The starting design is an antibody Fv directed at TsaE, a tRNA threonylcarbamoyladenosine biosynthesis protein from Bacteroidota. It has no well-defined position on the target, so its contacts cannot yet be described. Every structure and every effect on binding here comes from computation, not measurement.

Target sequence: MEITIKSLDTIHEAAKEFIKGMGKGKVFAFYGKMGAGKTTFIKALCEVLGVEDVITSPTFSLINEYTDGQGNPIYHFDFYRIKKLEEVYDMGYEDYFYSGCLCLLEWPELIEGILPEDVVKITIEEQADGTRKLVCS

Starting design: VH: EVQLVESGGGLVQPGGSLRLSCAASGFNFSNKAMNWVRQAPGKGLEWVANITWNGSATYYVDSVRGRFTISRDNAKNSLYLQMNSLRAEDTAVYYCARFHYGYSGGKPVVQFYWGQGTLVTVSS VL: DIQMTQSPSTLSASVGDRVTITCRASQSVVNFLAWYQQKPRKAPKLLIYKASSLQSGVPSRFSGSGSGTEFTLTISSLQPDDFATYYCQQFGLVLYTFGGGTKVEIK

Predicted complex (target, then binder):
Amino acid sequence: MEITIKSLDTIHEAAKEFIKGMGKGKVFAFYGKMGAGKTTFIKALCEVLGVEDVITSPTFSLINEYTDGQGNPIYHFDFYRIKKLEEVYDMGYEDYFYSGCLCLLEWPELIEGILPEDVVKITIEEQADGTRKLVCS
Amino acid sequence: EVQLVESGGGLVQPGGSLRLSCAASGFNFSNKAMNWVRQAPGKGLEWVANITWNGSATYYVDSVRGRFTISRDNAKNSLYLQMNSLRAEDTAVYYCARFHYGYSGGKPVVQFYWGQGTLVTVSS
Amino acid sequence: DIQMTQSPSTLSASVGDRVTITCRASQSVVNFLAWYQQKPRKAPKLLIYKASSLQSGVPSRFSGSGSGTEFTLTISSLQPDDFATYYCQQFGLVLYTFGGGTKVEIK
């Protein structure tokens, strides 16, 4: 699956297209450089799913929990600042990754060895013309 | 059958360069993070480098940082290690490897794959 | 980086002996630790993953225990095929470091 995000004005349309393509996937790992638009896209995705909470990257807390428009939890992770594997374990990451609930992971690179086998890996890259290209594995 | 086949090893002088290749088959290489591991003669295993499935992030042991570059070509199911400014202490057998544990369908999926290695000798 | 310290570096044993090898991590790796067996001129073979889970096809005389920073590989009754070098490895957090190895030799 490949999605083009032309601008912030079209990001919610891109999120709707992503939802159509999600299939049975529950754990989504977002790869890309700082500033590529990972958090911005995750925010748009959550908004389309009916989340009314303020959506920000949980860089220091490791995890934020939101409720979608149907009452289902959405778990939003940011592993950018992890220094110890205990931080990931003590938060109970297996309870989230294998919960059957939607999990949105930023900066999964450090924990590649323990990601779910059925994780959907996603790249967001800024293009030369300023648009973003989202490619799923 | 999972296979990892390394190639490109050989004899090289200090300060020289060498490029290693690893051909992967029997699994979905293009969505998997991969590693290089080396073993000096008579010594233990040393992790050298890691690359994410799409190449967006790379990691290196300190002793090779700035001299070695890990890369991949997912269309060719191939992993590479470009080794520059080689030193005598880089002499080793180099292994292509994967280290992963997870679940699918309630069953553990254990992916600890190793190639047979390729020998690099750095000597005058 | 997580440093893995393995002991002993060399161990002499006889067939039938109980063999114990230890691995210590400089910080907790929880249970994301693997044990390997390696014979000369061969690639390492996975014995134990997740600290205590036996890999398919590995004899039941091999067992792993521990969590956090201290781990043990045990061979309950050493067989001729078990004279080899053994390594621990953490795989939970990149950089995936190895222990220094334990060579098990015939007495």
């Amino acid at each position: 699956m490949e999605i083009t995000i032309k601008s912030l004005d079209t990001i919610h349309e891109a999120a709707k297209e992503f939802i159509k393509g999600m299939g049975k996937g529950k754990v989504f790992a977002f790869y890309g450089k700082m500033g590529a638009g990972k958090t911005t896209f995750i925010k748009a995705l959550c908004e389309v799913l009916g989340v009314e909470d303020v959506i920000t990257s949980p860089t220091f807390s490791l995890i934020n929990e939101y409720t979608d428009g149907q009452g289902n939890p959405i778990y939003h992770f940011d592993f950018y600042r992890i220094k110890k594997l205990e931080e990931v374990y003590d938060m109970g990451y297996e309870d989230y990754f294998y919960s059957g609930c939607l999990c949105l992971l930023e900066w999964p690179e450090l924990i590649e060895g323990i990601l779910p086998e059925d994780v959907v890996k996603i790249t967001i890259e800024e293009q030369a013309d300023g648009t973003r290209k989202l490619v799923c594995s | 059958e999972v296979q990892l086949v390394e190639s490109g090893g050989g004899l090289v002088q200090p300060g020289g360069s060498l490029r290693l290749s690893c051909a992967a088959s029997g699994f979905n290489f293009s969505n998997k993070a991969m590693n290089w591991v080396r073993q000096a003669p008579g010594k233990g295993l040393e992790w050298v480098a890691n690359i994410t499935w799409n190449g967006s992030a790379t990691y290196y042991v300190d002793s090779v940082r700035g001299r070695f570059t890990i890369s991949r070509d997912n269309a060719k199911n191939s992993l590479y290690l470009q080794m520059n400014s080689l030193r005598a202490e880089d002499t080793a057998v180099y292994y292509c490897a994967r280290f992963h544990y997870g679940y699918s369908g309630g069953k553990p999926v254990v992916q600890f794959y190793w190639g047979q290695g390729t020998l690099v000798t750095v000597s005058s | 980086d997580i440093q893995m310290t393995q002991s002993p570096s060399t161990l002499s044993a006889s067939v039938g002996d109980r063999v114990t090898i230890t691995c210590r991590a400089s910080q907790s790796v929880v249970n994301f630790l693997a044990w390997y067996q390696q014979k000369p001129r061969k690639a390492p073979k996975l014995l134990i993953y997740k600290a205590s889970s036996l890999q398919s096809g590995v004899p039941s005389r091999f067992s792993g225990s521990g969590s956090g920073t201290e781990f043990t590989l045990t061979i309950s009754s050493l067989q001729p095929d078990d004279f080899a070098t053994y390594y621990c490895q953490q795989f939970g957090l990149v950089l995936y470091t190895f222990g220094g190895g334990t060579k098990v030799e015939i007495k």

HC and LC mark residues of the binder's heavy and light chains, numbered sequentially along each chain. Each step mutates the current lead, the best design so far, and is judged against it.

Step 1 makes HC H100V in CDR-H3 and LC F32I in CDR-L1, where neither original residue has a known partner. Is the pair affinity-enhancing, affinity-reducing or affinity-neutral?

Prediction: affinity-reducing. Two rings give way to branched aliphatic side chains, and the binder's position stays uncertain. Neither mutation can be blamed individually, and both are dropped.

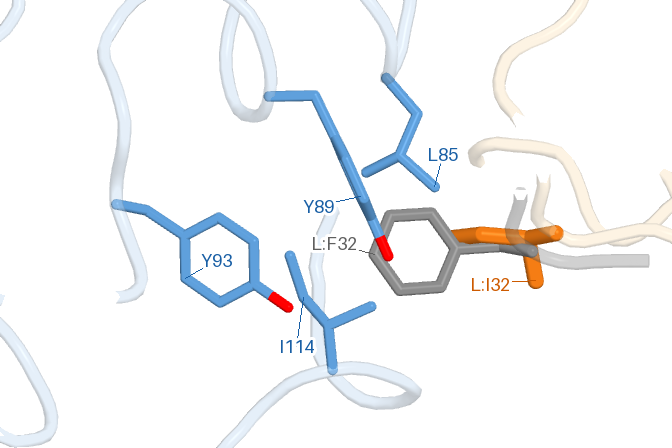
LC F32I near target L85, Y89, Y93 and I114, with the old side chain gray, the new one orange and target residues blue. Only one of the repeated predictions is pictured each time, with dashes for its possible hydrogen bonds; a bond that most other predictions lack is treated as absent in the text.

Step 2 makes LC L93V in CDR-L3, shortening a leucine whose contacts are undefined. Does this do anything to binding?

Prediction: yes, it weakens it. The shorter side chain may offer less hydrophobic surface, but with no reliable placement that is a guess. The leucine stays.

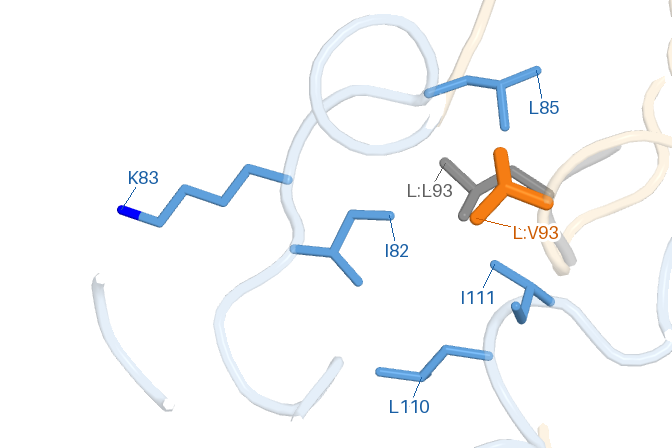
LC L93V with target I82, K83, L85, L110 and I111.

Step 3 makes LC V29W, exchanging a small CDR-L1 residue with no established contacts for the largest aromatic. Is the variant a weaker or stronger partner?

Prediction: weaker, it appears. The added bulk does not settle the complex, and no contacts explain the loss. The valine is retained.

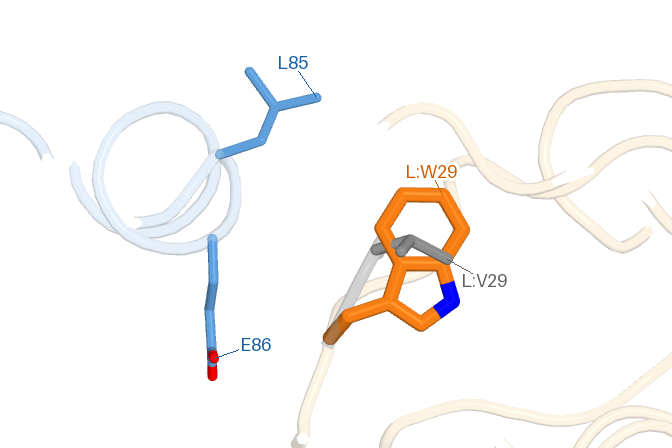
LC V29W with target L85 and E86.

Step 4 combines HC N31Y and HC A33G in CDR-H1, at positions whose partners are also unknown. Does this variant bind more tightly than the current lead?

Prediction: no, binding is weaker. A small amide becomes an aromatic ring and a methyl group disappears, but the arrangement remains too uncertain to say which matters. Both mutations are discarded.

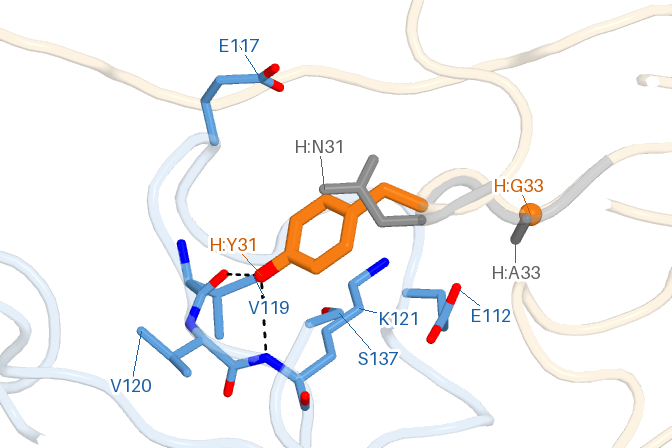
HC N31Y and HC A33G with target E112, E117, V119, K121 and S137.

Step 5 makes HC F99L and HC Y103G, removing two CDR-H3 aromatics that have no assigned contacts. What happens to affinity?

Prediction: affinity falls. The loop loses aromatic surface and may become floppier, though the still unresolved interface cannot confirm either cause. The starting design remains the current lead.

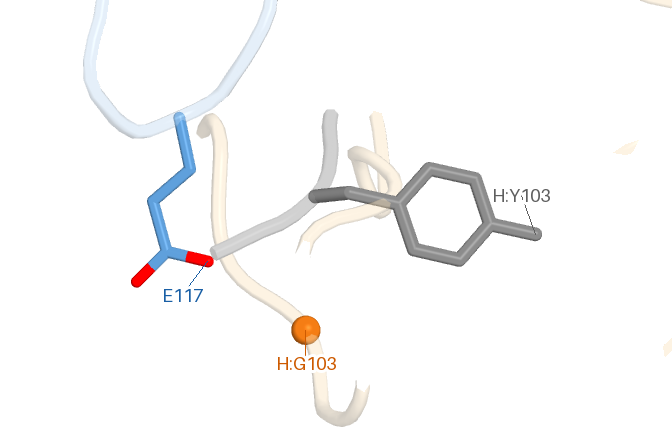
HC Y103G near target E117, with the old binder laid onto the new pose.

Step 6 makes LC V94A, trimming a CDR-L3 valine with no known partner. What is the likely effect?

Prediction: likely a loss in binding. Again the binder finds no dependable position, so the contacts offer no explanation. The valine is kept.

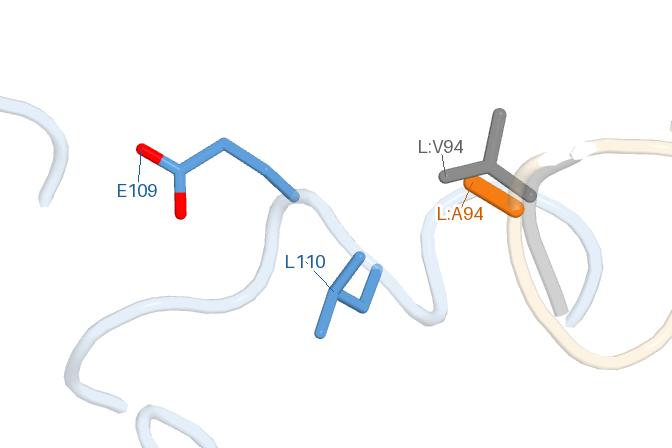
LC V94A with target E109 and L110.

Step 7 makes HC W53Y in CDR-H2, where the tryptophan has no defined contacts. Does this mutation enhance affinity, reduce it or leave it alone?

Prediction: it enhances affinity. The binder now takes up a definite position. HC Y53 rests against target Y31 and K121 and hydrogen-bonds to both the side chain and backbone of target T123, all on the target's strands. Tyrosine probably suits this site because it combines a flat packing surface with a hydroxyl that can both donate and accept hydrogen bonds. This variant becomes the current lead.

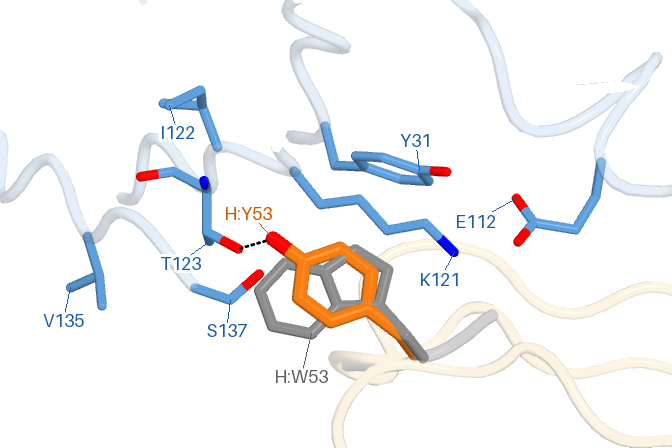
HC W53Y with target Y31, E112, K121 and T123.

Step 8 makes HC Y101F in CDR-H3. The tyrosine's main chain hydrogen-bonds to the main chain of target G113. Does removing its hydroxyl affect binding at all?

Prediction: yes, it strengthens it. HC F101 keeps the same bond, so the contacts do not account for the gain. Possibly the hydroxyl lacks a good partner and a less polar ring fits more easily. The mutation is carried forward.

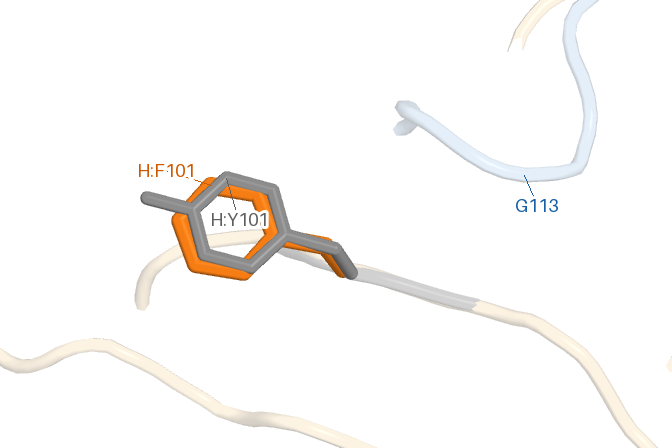
HC Y101F with target G113.

Step 9 makes HC G102D in CDR-H3, where the glycine only grazes target Y98 and L115. Does this give a weaker or a stronger partner?

Prediction: much weaker, it appears. The binder no longer has a clear placement. Aspartate adds charge and restricts the backbone, and the loop in its present setting may not accommodate that. The current lead is unchanged.

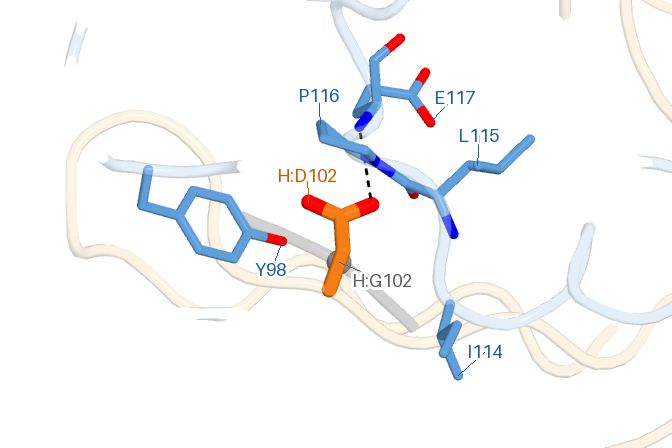
HC G102D with target Y98, L115, P116 and E117.

Step 10 pairs HC F101Y with LC S28H in CDR-L1. HC F101 holds the backbone bond to target G113, while LC S28 lies against target E86 in a helix. Is binding tighter than in the current lead?

Prediction: no, it is weaker. Both contacts survive, but HC Y53 loses its hydrogen bond to the backbone of target T123. The result fits the preference for phenylalanine in step 8, although the histidine's share is unknown. Neither mutation is kept.

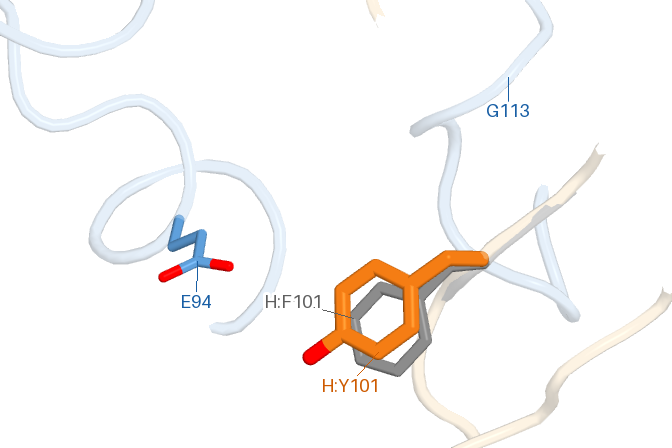
HC F101Y with target E94 and G113.

Step 11 makes HC F99L on its own. This CDR-H3 phenylalanine just brushes target G113. What becomes of affinity?

Prediction: affinity falls sharply. The complex loses its defined arrangement, which so slight a contact hardly explains. The ring may instead support CDR-H3 from within the antibody. HC F99 stays.

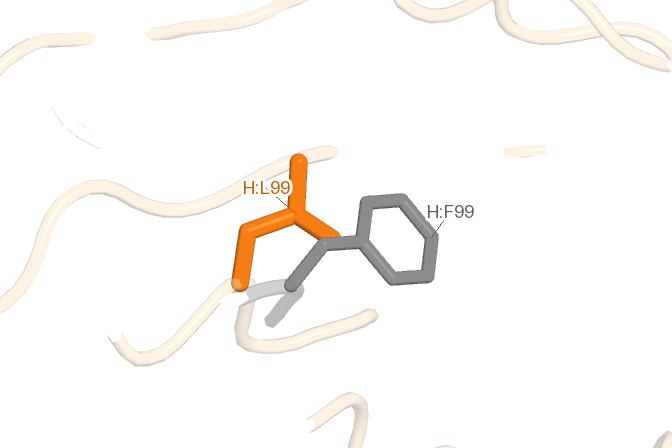
HC F99L laid onto the earlier design's pose, with no target residue close enough to be drawn.

Step 12 combines HC N31A and HC Y103T. HC N31 hydrogen-bonds to target S137 and, through its backbone, to target K121. HC Y103 leans on target Y98 and makes backbone hydrogen bonds to that residue and to target E117. What effect is likely?

Prediction: likely a large loss in binding. No trustworthy interface remains. Alanine cannot hydrogen-bond through its side chain, and threonine cannot cover target Y98 as a ring does, so either could be responsible. Both are rejected.

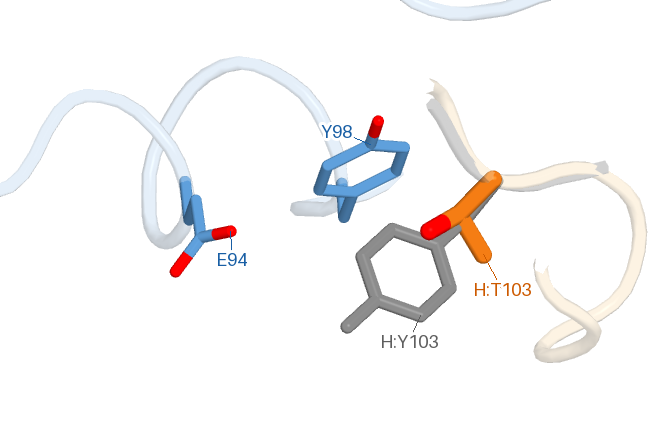
HC Y103T with target E94 and Y98.

Step 13 makes HC F101Y together with LC F91R in CDR-L3. HC F101 has its backbone bond to target G113, and LC F91 lightly touches target G113 and I114. Is the pair affinity-enhancing, affinity-reducing or neutral?

Prediction: strongly affinity-reducing. The binder's position becomes uncertain. Since the interface survives HC F101Y in step 10, suspicion falls on the arginine, which brings a charge to a nonpolar spot, but it is not tested alone. The current lead stands.

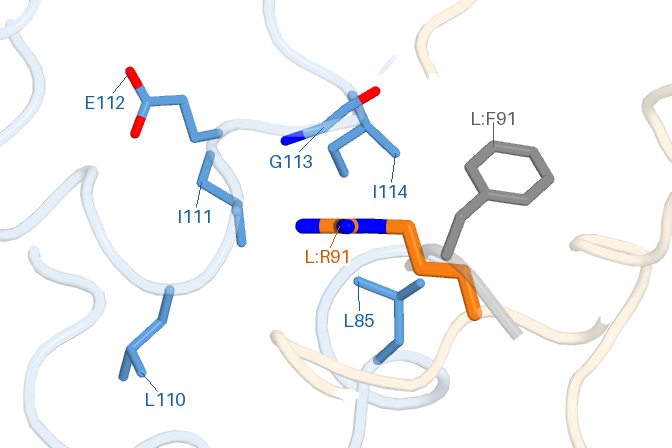
LC F91R with target L85, L110, I111, G113 and I114.

Step 14 makes HC S56G in CDR-H2 and HC Q111S in CDR-H3. HC S56 skims target Y31, G32 and E109, and HC Q111 hydrogen-bonds to target E117. Does the pair change binding?

Prediction: yes, it strengthens it. HC G56 has no lasting target contact, and HC S111 only just reaches target E117. Elsewhere, HC S104 gains a hydrogen bond to target D118, while HC K32 loses its salt bridge to target E117 and LC L93 loses its packing against target I82.

The contacts do not make the benefit obvious. Smaller residues may let the loops settle more comfortably, though neither mutation can be credited separately. Both enter the current lead.

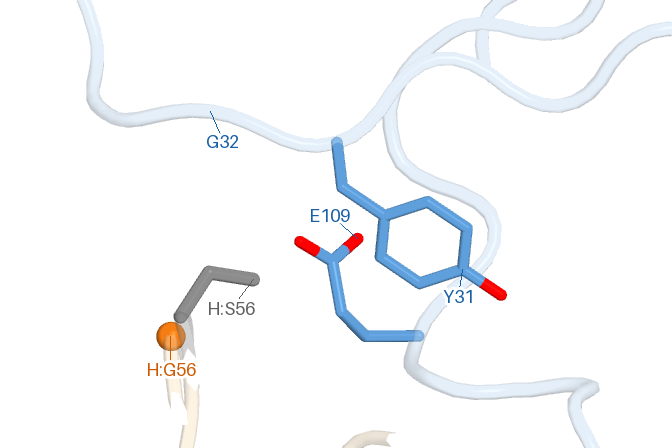
HC S56G with target Y31, G32 and E109.

Step 15 makes HC G102D in this updated background, where the glycine is in marginal contact with target Y98, L115 and E117. Is the variant a weaker or stronger partner?

Prediction: far weaker, it appears. As in step 9, the binder loses its defined placement. The nearby negative charge of target E117 could contribute in this setting, but no reliable contacts show it. The mutation is dropped.

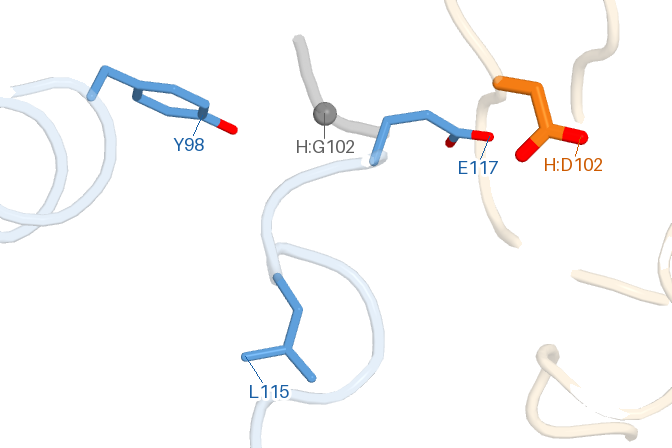
HC G102D laid onto the earlier design's pose, with target Y98, L115 and E117.

Step 16 combines HC K32S in CDR-H1 with HC G102D. The lysine has only a glancing contact with target K121, and the glycine still grazes target Y98, L115 and E117. Does this variant bind more tightly than the current lead?

Prediction: yes, it binds more tightly. HC S32 makes no persistent target contact, while HC D102 sits against target P116 and E117 despite sharing the glutamate's charge. HC N31 gains packing with target K121, HC T52 meets target E112, and HC Y53 adds a backbone hydrogen bond to that same glutamate. In exchange, HC Y103 loses its backbone bond to target E117, and HC S104 lets go of target E117 and D118.

The only difference from step 15 is HC K32S, so the aspartate's effect depends on that position. Removing the long lysine may allow a shift that accommodates the aspartate and draws CDR-H1 and CDR-H2 closer to the target. Both mutations are carried forward.

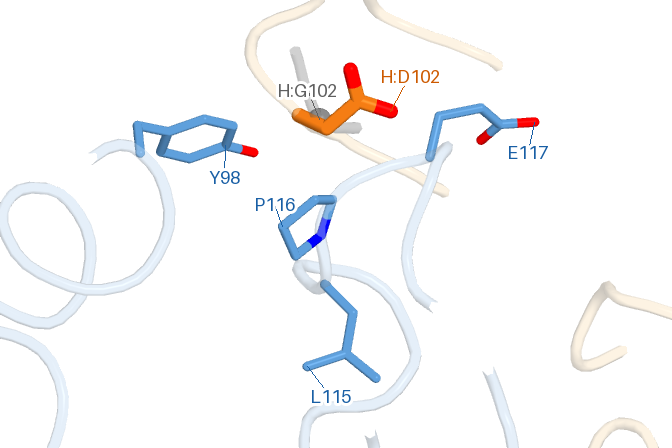
HC G102D with target Y98, L115, P116 and E117.

Step 17 makes HC D102G, removing the aspartate that lies against target P116 and the like-charged E117. What happens to affinity?

Prediction: affinity falls steeply. The glycine returns to faint contact with target Y98, L115 and E117. HC Y103 regains its backbone bond to target E117, and HC S104 and V109 also meet that residue. However, the three contacts that HC N31, T52 and Y53 gained in step 16 all vanish.

With serine at HC 32, the aspartate therefore seems to hold a better overall arrangement that outweighs any charge repulsion. HC D102 stays.

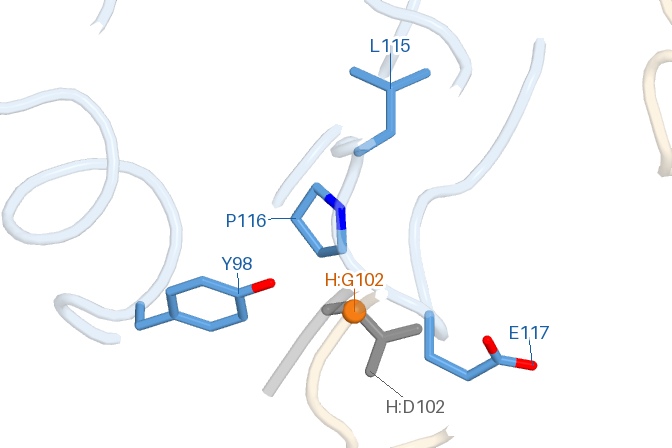
HC D102G with target Y98, L115, P116 and E117.

The best design is the one from step 16, carrying HC K32S, W53Y, S56G, Y101F, G102D and Q111S with an unchanged light chain. It is predicted to bind far better than the starting design, through a confidently modelled interface.

Final design: VH: EVQLVESGGGLVQPGGSLRLSCAASGFNFSNSAMNWVRQAPGKGLEWVANITYNGGATYYVDSVRGRFTISRDNAKNSLYLQMNSLRAEDTAVYYCARFHFDYSGGKPVVSFYWGQGTLVTVSS VL: DIQMTQSPSTLSASVGDRVTITCRASQSVVNFLAWYQQKPRKAPKLLIYKASSLQSGVPSRFSGSGSGTEFTLTISSLQPDDFATYYCQQFGLVLYTFGGGTKVEIK

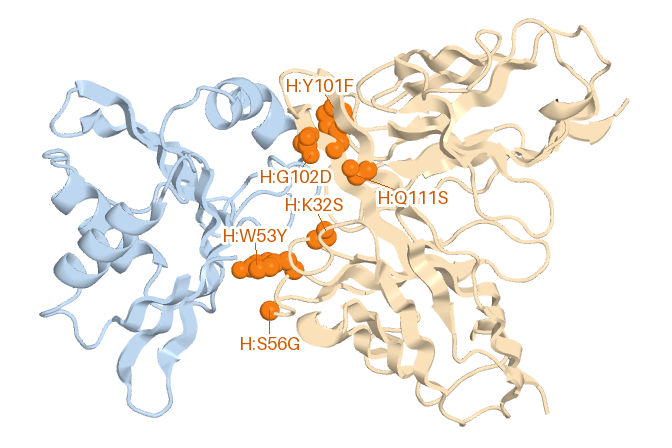
The whole final complex, with the target pale blue, the binder pale orange and the side chains that differ from the start as orange spheres.

Against this target, the predictions favor tyrosine at HC 53, packing against target Y31, E112 and K121 and hydrogen-bonding to target T123. Small polar residues support it, with HC N54 also bonding to target T123 and HC N31 to target K121 and S137.

Along the target loop from G113 to E117, they favor phenylalanine at HC 101, whose backbone pairs with target G113, and aspartate at HC 102, provided serine replaces lysine at HC 32. Target E117 finds complementary partners in a salt bridge from HC R98 and a hydrogen bond from HC H100. Glycine at HC 56 and serine at HC 111 are favored as a pair.

On the target's helices, HC Y103 lays its ring against target E94 and Y98, and LC K50 forms a salt bridge with target E94. Hydrophobic LC V30, F32, L93 and V94 cover a patch that includes target L85, Y89, Y93, L110 and I114. These roles come from the modelled complex, and most are not isolated by a mutation.

The predictions argue against tryptophan at HC 53, leucine at HC 99, tyrosine at HC 101 and shorter side chains at LC 93 or 94. They also disfavor tryptophan at LC 29 and, less certainly, arginine at LC 91 or a small residue at HC 103. HC K32S and G102D are best kept together, since either one without the other is predicted to bind far more weakly than the pair.